The target is the EIIB domain of GlvB, a phosphotransferase system component from Shigella flexneri. Its site combines strands and loops with a few helical residues, and the binder is an antibody Fv.

Target sequence: LDQAAGILQALGGVGNISSINNCATRLRIALHDMSQTLDDEVFKKLGAHGVFRSGDAIQVIIGLHVSQLREQLDSLINSHQSA

Starting Fv: VH: QVQLQESGPGLVKPSQTLSLTCSFSGFSLSSDGSGVGWIRQPSGKGLEWLAHIDGRGYTAYNPSLKSRLTISKDTSKNQVSLKITSVTAADTAVYFCAHIYVSEGLEGYWGQGTLVTVSS VL: DIQMTQSTSSLSASVGDRVTITCRASQSIDDELNWYQQKPGKAVKLLIYYASNLQSGVPSRFSGSGSGTDYTLTISSLQQEDFATYFCQQINTGPWTFGQGTKLEIK

Here is the predicted structure of the unmutated complex.
């Protein structure tokens, strides 16, 4: 399964994402509703090295390839909105 | 115990290729949870990030130097290499390699550095 | 590139003093900042990651704080082994730029 597609689903789908960007190792995602996210173990099975939650923001530790993953997530979000 | 040691030629002539090796122990470079980075410090100046590579082979480079840099790994030897082509006096610096453990921080454990001088 | 400015290049202090070292980013970096200690001839040591998290094996007298563009490293009671140069590094947006350093010297 595509890591980006799995993470998108674990975040509660495209409609739950307010914004997404990244730092050196982590995705930074602002959400509309944190309660729509799946458990940390789902993210870890998808390859995450940790998950931090604060308010309406979630950080998912991906690793050094995180910008590549963020681009894949952007592409999936754009494809969903175009369809 | 995480340990890293840099090795290099000491002296390189302008226009040549500088080759550096980072030999390490105490961690495995076999997954995307671990990486090695290269950082340099010209004498009396600040630190400059150069490149990093992870255990799955993903690489990233400082864009100001990207056309001249190549980072690679040899997992069986616990080594990471950095090449810098077309060196000038501006490349004279102490070169450090560092372990990256993505769960805690970026460059968590560093080698002691190796001086490279570019001189005719 | 994000510029990291350490406004003080050198600072004198005595053993037992409380010392603060500051770092300013040219734009907001969302706490994505590390602090390092450098001594001549020795490996650089990570002290603090993500603004306030103490690296394993680092004494509790070191702490980090700040937000947005302004960040601080504090040593609560300076020890002889703490005389060194201290660097900040942002990890918000590549390339991962460093401050120019603050040298902490014995008074």
């Amino acid at each position: 399964l595509d890591q980006a597609a799995g993470i998108l689903q674990a975040l509660g789908g495209v409609g739950n994402i307010s914004s997404i960007n990244n730092c050196a190792t982590r995705l930074r995602i602002a959400l509309h509703d944190m309660s729509q996210t799946l458990d940390d173990e789902v993210f870890k099975k998808l390859g995450a090295h940790g998950v931090f939650r604060s308010g309406d923001a979630i950080q998912v530790i991906i690793g050094l390839h995180v910008s590549q993953l963020r681009e894949q997530l952007d592409s999936l979000i754009n494809s969903h909105q175009s369809a | 115990q995480v340990q890293l040691q840099e090795s290099g030629p000491g002296l390189v002539k302008p226009s040549q290729t500088l080759s550096l090796t980072c030999s390490f122990s105490g961690f495995s470079l076999s997954s995307d949870g671990s990486g090695v980075g290269w950082i340099r410090q010209p004498s009396g100046k600040g630190l400059e990030w150069l490149a990093h590579i992870d255990g799955r082979g993903y690489t990233a480079y400082n864009p100001s130097l990207k056309s001249r840099l190549t980072i690679s790994k040899d997992t069986s030897k616990n080594q990471v290499s950095l090449k810098i082509t077309s060196v000038t006096a501006a490349d004279t610096a102490v070169y450090f390699c560092a372990h990256i453990y993505v769960s805690e921080g970026l460059e968590g454990y560093w080698g002691q550095g190796t001086l490279v001088t570019v001189s005719s | 590139d994000i510029q990291m400015t350490q406004s003080t290049s050198s600072l004198s202090a005595s053993v037992g003093d409380r010392v603060t070292i500051t770092c300013r980013a040219s734009q907001s970096i969302d706490d994505e900042l590390n602090w390092y200690q450098q001594k001549p001839g020795k490996a650089v040591k990570l002290l603090i990651y993500y603004a306030s998290n103490l690296q394993s094996g680092v004494p509790s007298r070191f702490s980090g704080s700040g937000s947005g563009t302004d960040y601080t490293l504090t040593i609560s009671s300076l020890q002889q082994e703490d005389f060194a140069t201290y660097f900040c590094q942002q990890i918000n947006t590549g390339p991962w730029t460093f401050g120019q350093g603050t040298k902490l010297e014995i008074k």

Binder residues carry HC (heavy chain) or LC (light chain) and are numbered sequentially along each chain; unprefixed residues are the target's. Each mutant is built on the reference, the best design so far. All structures and binding outcomes here are computed, and none comes from an assay.

## Mutant 1

Which direction does predicted binding move with HC G33A, HC D54S, HC S103G and LC W96F?

Sharply downward. HC G103 lacks the hydrogen bond that serine makes to the H49 backbone. Elsewhere, HC L106 leaves A24, and LC Y50 loses its packing with C23 and its hydrogen bond to R26. No single mutation can be blamed, and the starting Fv remains the reference.

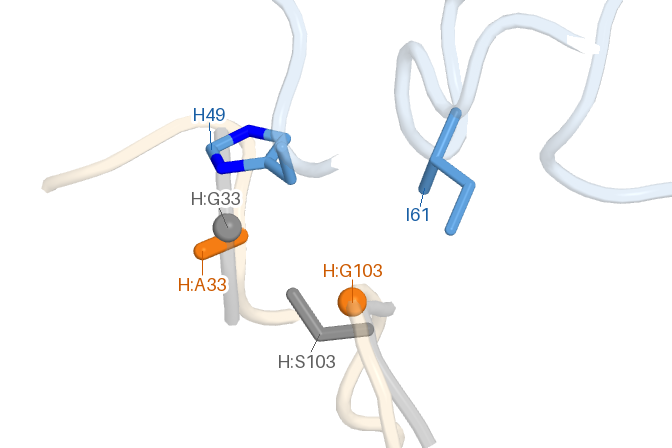
HC S103G and HC G33A are shown with H49 and I61, with old side chains gray, new ones orange and target residues blue. Throughout, dashed lines are the polar contacts of just the one model drawn; some don't hold up in repeat predictions, and the text doesn't count them.

## Mutant 2

Would HC D32S, HC V102L and LC G94F strengthen the binder's grip?

Yes, predicted binding strengthens, and all three enter the reference. LC F94 rests against A24 and L64, where glycine makes no lasting contact, plausibly burying hydrophobic surface. HC S32 keeps a hydrogen bond to H49 and trades packing with H65 for a bond to the I62 backbone. HC L102 retains only T25 among valine's partners.

The pose also shifts: the HC G33 backbone bonds to H49, and HC E104 forms a salt bridge with K44.

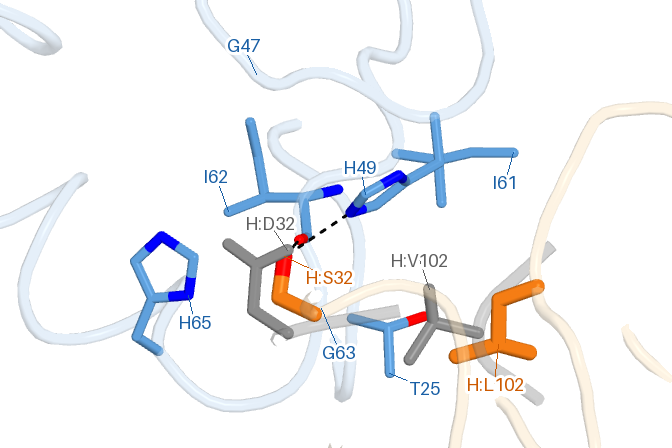
HC D32S and HC V102L appear with T25, H49, I61, I62, G63 and H65.

## Mutant 3

Are HC S103G, LC N92Y, LC T93S and LC F94Y tolerated without loss of affinity?

No, predicted affinity falls steeply, and the reference stands. The mutant cannot be placed reliably, so its contacts are unknown. An added hydroxyl may suit the nonpolar A24 and L64 patch beside LC F94 poorly, but that is conjecture.

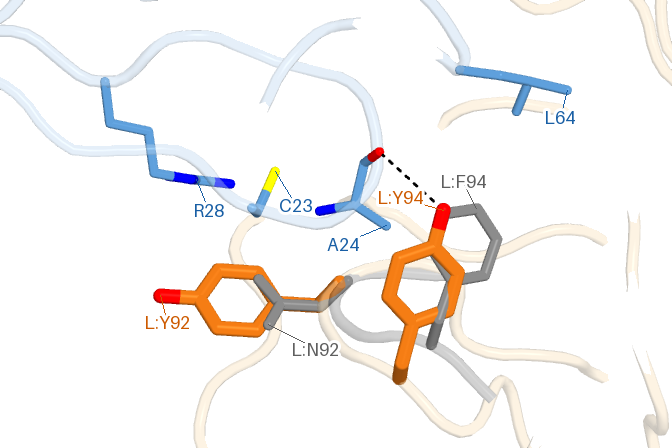
LC N92Y and LC F94Y appear with C23, A24, R28 and L64.

## Mutant 4

Where does computed binding go with HC T59M, HC E104Y, LC N92D and LC F94V?

Far down, so none is kept. There is no trustworthy pose to interpret. Chemically, tyrosine cannot reproduce the salt bridge between HC E104 and K44, and valine offers A24 and L64 less surface than LC F94 does.

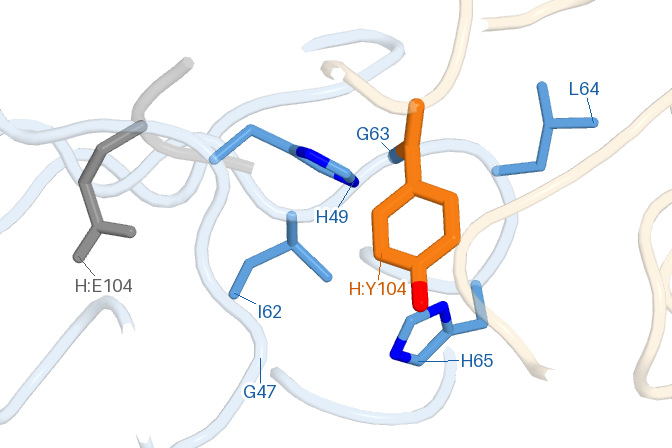
HC E104Y appears with G47, H49 and I62 through H65, with the old binder laid onto the new pose.

## Mutant 5

Would HC G33A, HC T59I, HC Y101K and LC N92Y tighten binding?

Yes, slightly, in the prediction, and this becomes the reference. LC Y92 keeps the backbone hydrogen bond with A24 and adds packing against C23 and R28, as suits a broad aromatic ring. HC A33 likewise keeps its backbone bond to H49 while gaining packing there. The other two make little or no contact. Both HC G33A and LC N92Y also occur in earlier losing mutants, so a group's outcome need not describe each member.

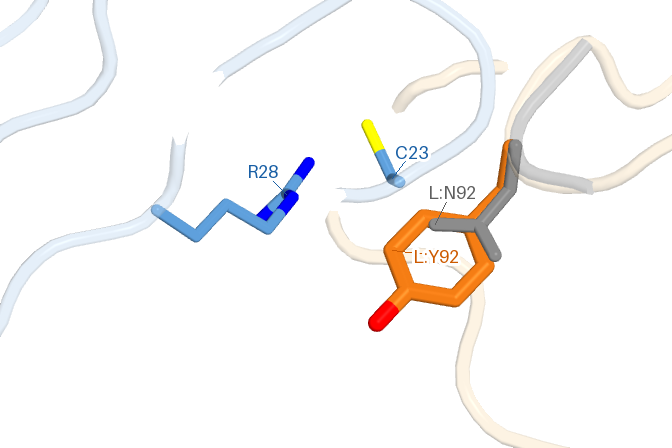
LC N92Y is drawn with C23 and R28.

## Mutant 6

Can the binder take HC R56A, HC I100L, LC I29V and LC T93S without losing affinity?

Yes, and predicted affinity even edges up, so all four carry forward. LC S93 only grazes A24, as threonine does, and the others make no sustained contact before or after. LC D30 loses a hydrogen bond to Q59. The contacts do not explain the gain.

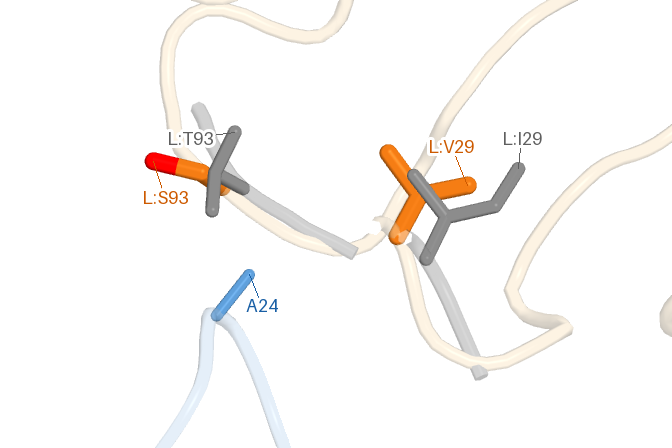
LC T93S and LC I29V are drawn with A24.

## Mutant 7

Which way do HC A60V, HC S103G, LC D30E and LC I91L move modelled binding?

Hardly anywhere, and the reference is unchanged. LC E30 preserves aspartate's packing and salt bridge with R28, suggesting that either acid serves. HC V60 adds packing against L64 without net benefit, while the other two stay marginal. HC S103G evidently need not bring a large loss.

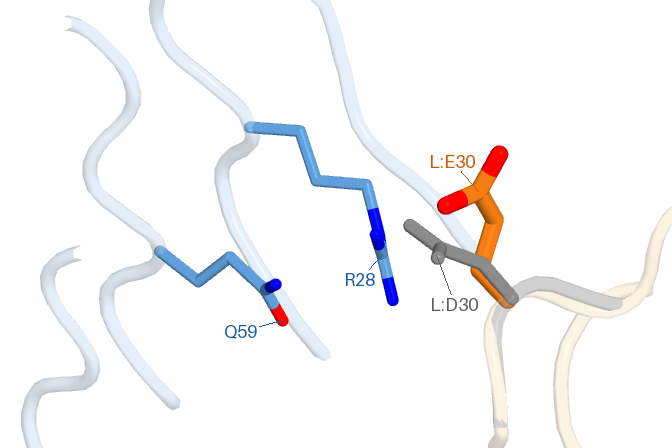
LC D30E is shown with R28 and Q59.

## Mutant 8

Would HC A33H, HC H52V, HC A60W and HC E104T give a firmer hold?

No, the predicted hold is much weaker, and the mutant is dropped. HC E104 pairs with K44, lies against G50 and F52, and hydrogen-bonds to the V51 backbone; threonine gives up all of this and merely brushes R26. HC H33 and HC V52 still engage H49 and L64 respectively, but HC W60 finds no partner and HC S32 loses its bond to I62.

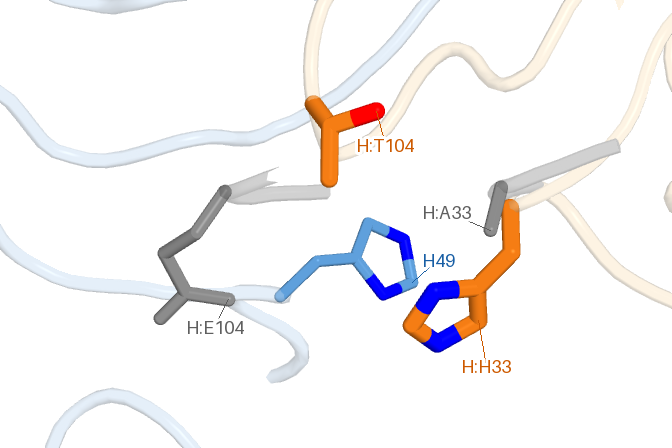
HC E104T and HC A33H appear with H49, with the old binder overlaid on the new pose.

## Mutant 9

Does affinity survive HC I59M, HC E104T and LC W96H?

No, computed affinity drops greatly, and the reference stays. HC T104 touches F52 and I61 this time, but has no charge to offer K44. LC H96 keeps only a faint contact with A24. Hydrogen bonds from HC S32 to I62 and HC A33 to H49 also disappear, so the damage may be spread across loops.

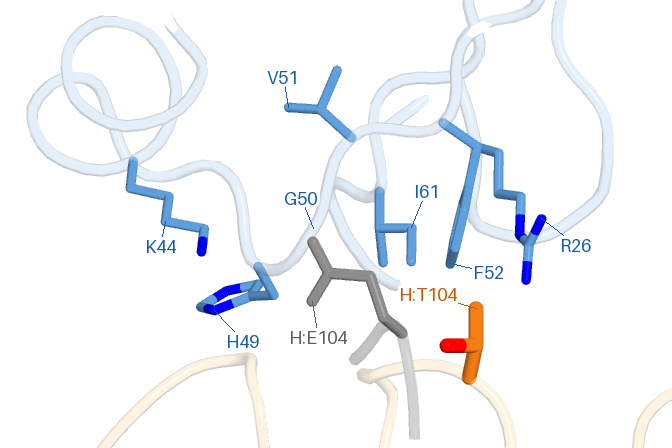
HC E104T is shown with R26, K44, H49, G50, V51, F52 and I61.

## Mutant 10

In which direction do HC L102V, HC S103G and LC F94Y take predicted binding?

Steeply downward, so none is retained. LC Y94 only skims A24 and L64, where phenylalanine sits snugly, and HC Y58 also loses its packing with L64. HC V102 regains G63 without rescuing the mutant. The result fits a preference for a nonpolar ring at LC position 94, though that mutation is not isolated.

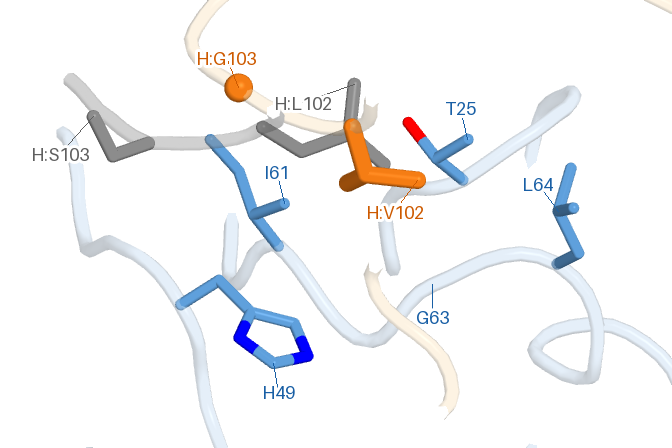
HC L102V and HC S103G appear with T25, H49, I61, G63 and L64.

## Mutant 11

Would HC S31T, HC G108S, LC Q55R and LC I91L improve the grip?

No, the modelled grip weakens, and the reference holds. None of these positions has much target contact before or after. However, HC E104 loses K44 and G50, an indirect change that may outweigh new hydrogen bonds from LC Y50 to R26 and Q59.

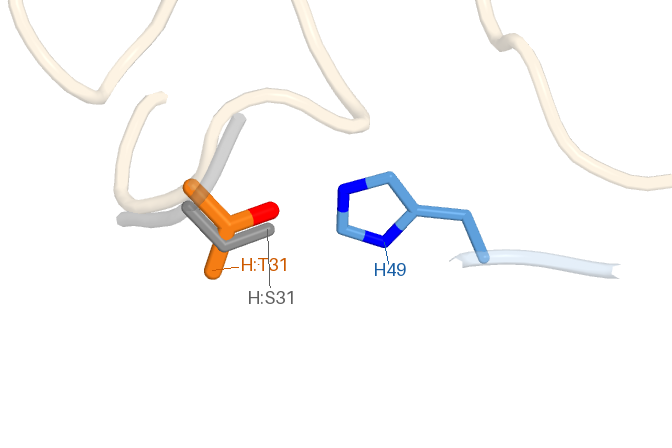
HC S31T is drawn with H49.

## Mutant 12

Are HC H52L, HC D54L, HC S103Y and LC I91Y accepted at no cost to affinity?

No, the predicted cost is large, and all are discarded. No dependable pose emerges to explain it. The mutations replace two polar residues that lie against L64 and put tyrosines at two lightly contacting positions, where they may not fit.

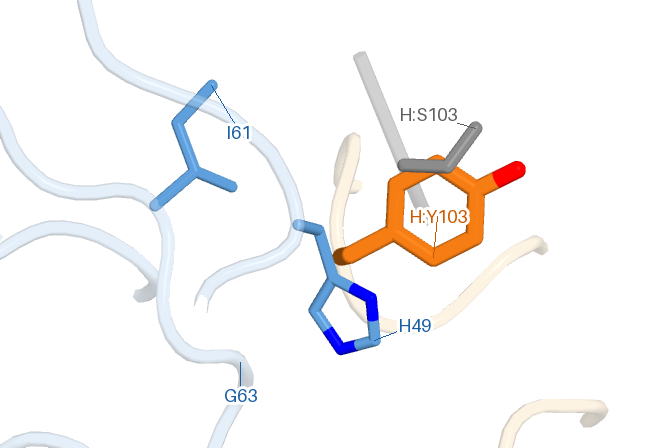
HC S103Y appears with H49, I61 and G63, with the old binder superimposed on the new pose.

## Mutant 13

How does expected binding shift with HC A33Q, HC A60L and LC W96V?

It falls a long way, leaving the reference in place. HC Q33 still meets H49 but loses the backbone hydrogen bond, and neighbouring HC S32 loses both of its bonds, perhaps because the longer side chain displaces the loop. HC L60 gains packing with L64 as HC H52 loses it, and LC V96 lacks tryptophan's light contacts with A24 and T25.

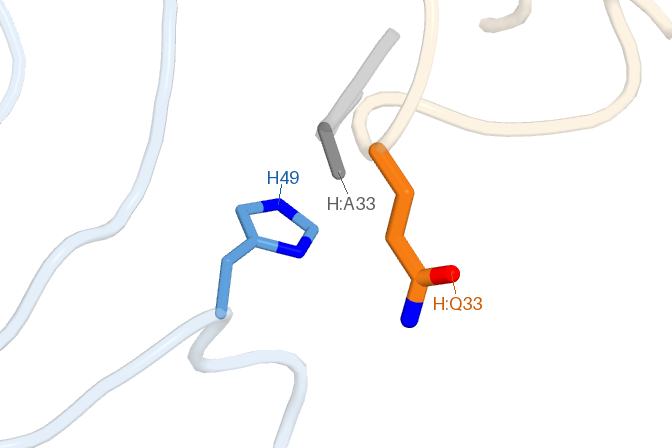
HC A33Q is shown with H49.

## Mutant 14

Would HC S31Y, HC A60I, HC E104L and LC Y92Q strengthen binding?

No, predicted binding is far weaker, and none is adopted. HC L104 exchanges glutamate's network for a backbone hydrogen bond to R26. LC Q92 keeps the A24 bond and adds one to the N22 backbone, but loses the ring's packing with C23 and R28. The pose shifts, and despite some new contacts, HC S32 and HC A33 lose their hydrogen bonds.

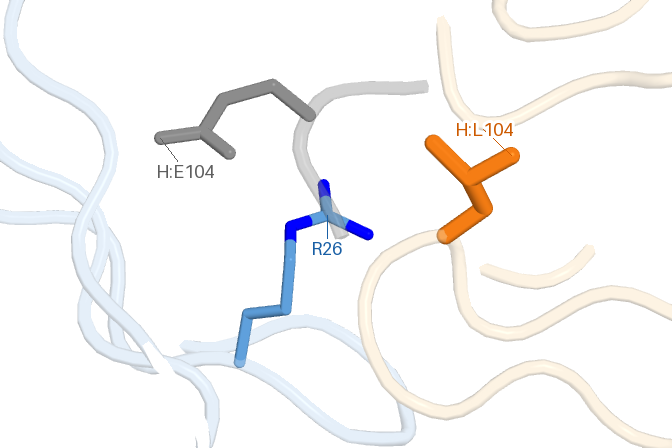
HC E104L appears with R26, with the old binder laid onto the new pose.

## What does this target want?

The best design is mutant 6, which also carries the mutations of mutants 2 and 5. It is predicted to bind far better than the start, with a confidently modelled interface.

Final Fv: VH: QVQLQESGPGLVKPSQTLSLTCSFSGFSLSSSASGVGWIRQPSGKGLEWLAHIDGAGYIAYNPSLKSRLTISKDTSKNQVSLKITSVTAADTAVYFCAHLKLSEGLEGYWGQGTLVTVSS VL: DIQMTQSTSSLSASVGDRVTITCRASQSVDDELNWYQQKPGKAVKLLIYYASNLQSGVPSRFSGSGSGTDYTLTISSLQQEDFATYFCQQIYSFPWTFGQGTKLEIK

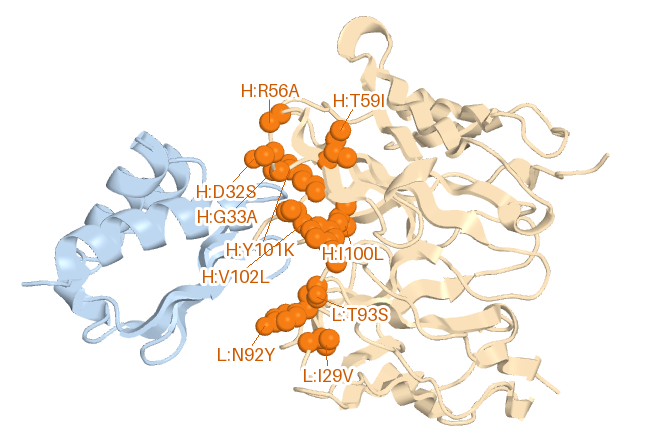
The final complex shows the target in pale blue, the binder in pale orange and side chains that differ from the start as orange spheres.

The predictions favor acids facing the target's basic residues: HC E104 at K44, despite nearby D40, LC E32 at R26 and R28, and either acid at LC position 30 for R28. They favor aromatic packing, with LC F94 on A24 and L64, LC Y92 on C23 and R28, and LC Y50 on F52. Beside H49 they favor small residues, HC S32 and HC A33, which hydrogen-bond there. HC H52, HC D54 and HC Y58 surround L64, and HC L102 covers T25.

They disfavor removing the charge of HC E104, enlarging HC A33, swapping LC F94 for tyrosine or valine, and replacing HC H52, HC D54 or even the lightly contacting LC W96. Because every mutant combines several changes, these preferences at individual positions remain inferences.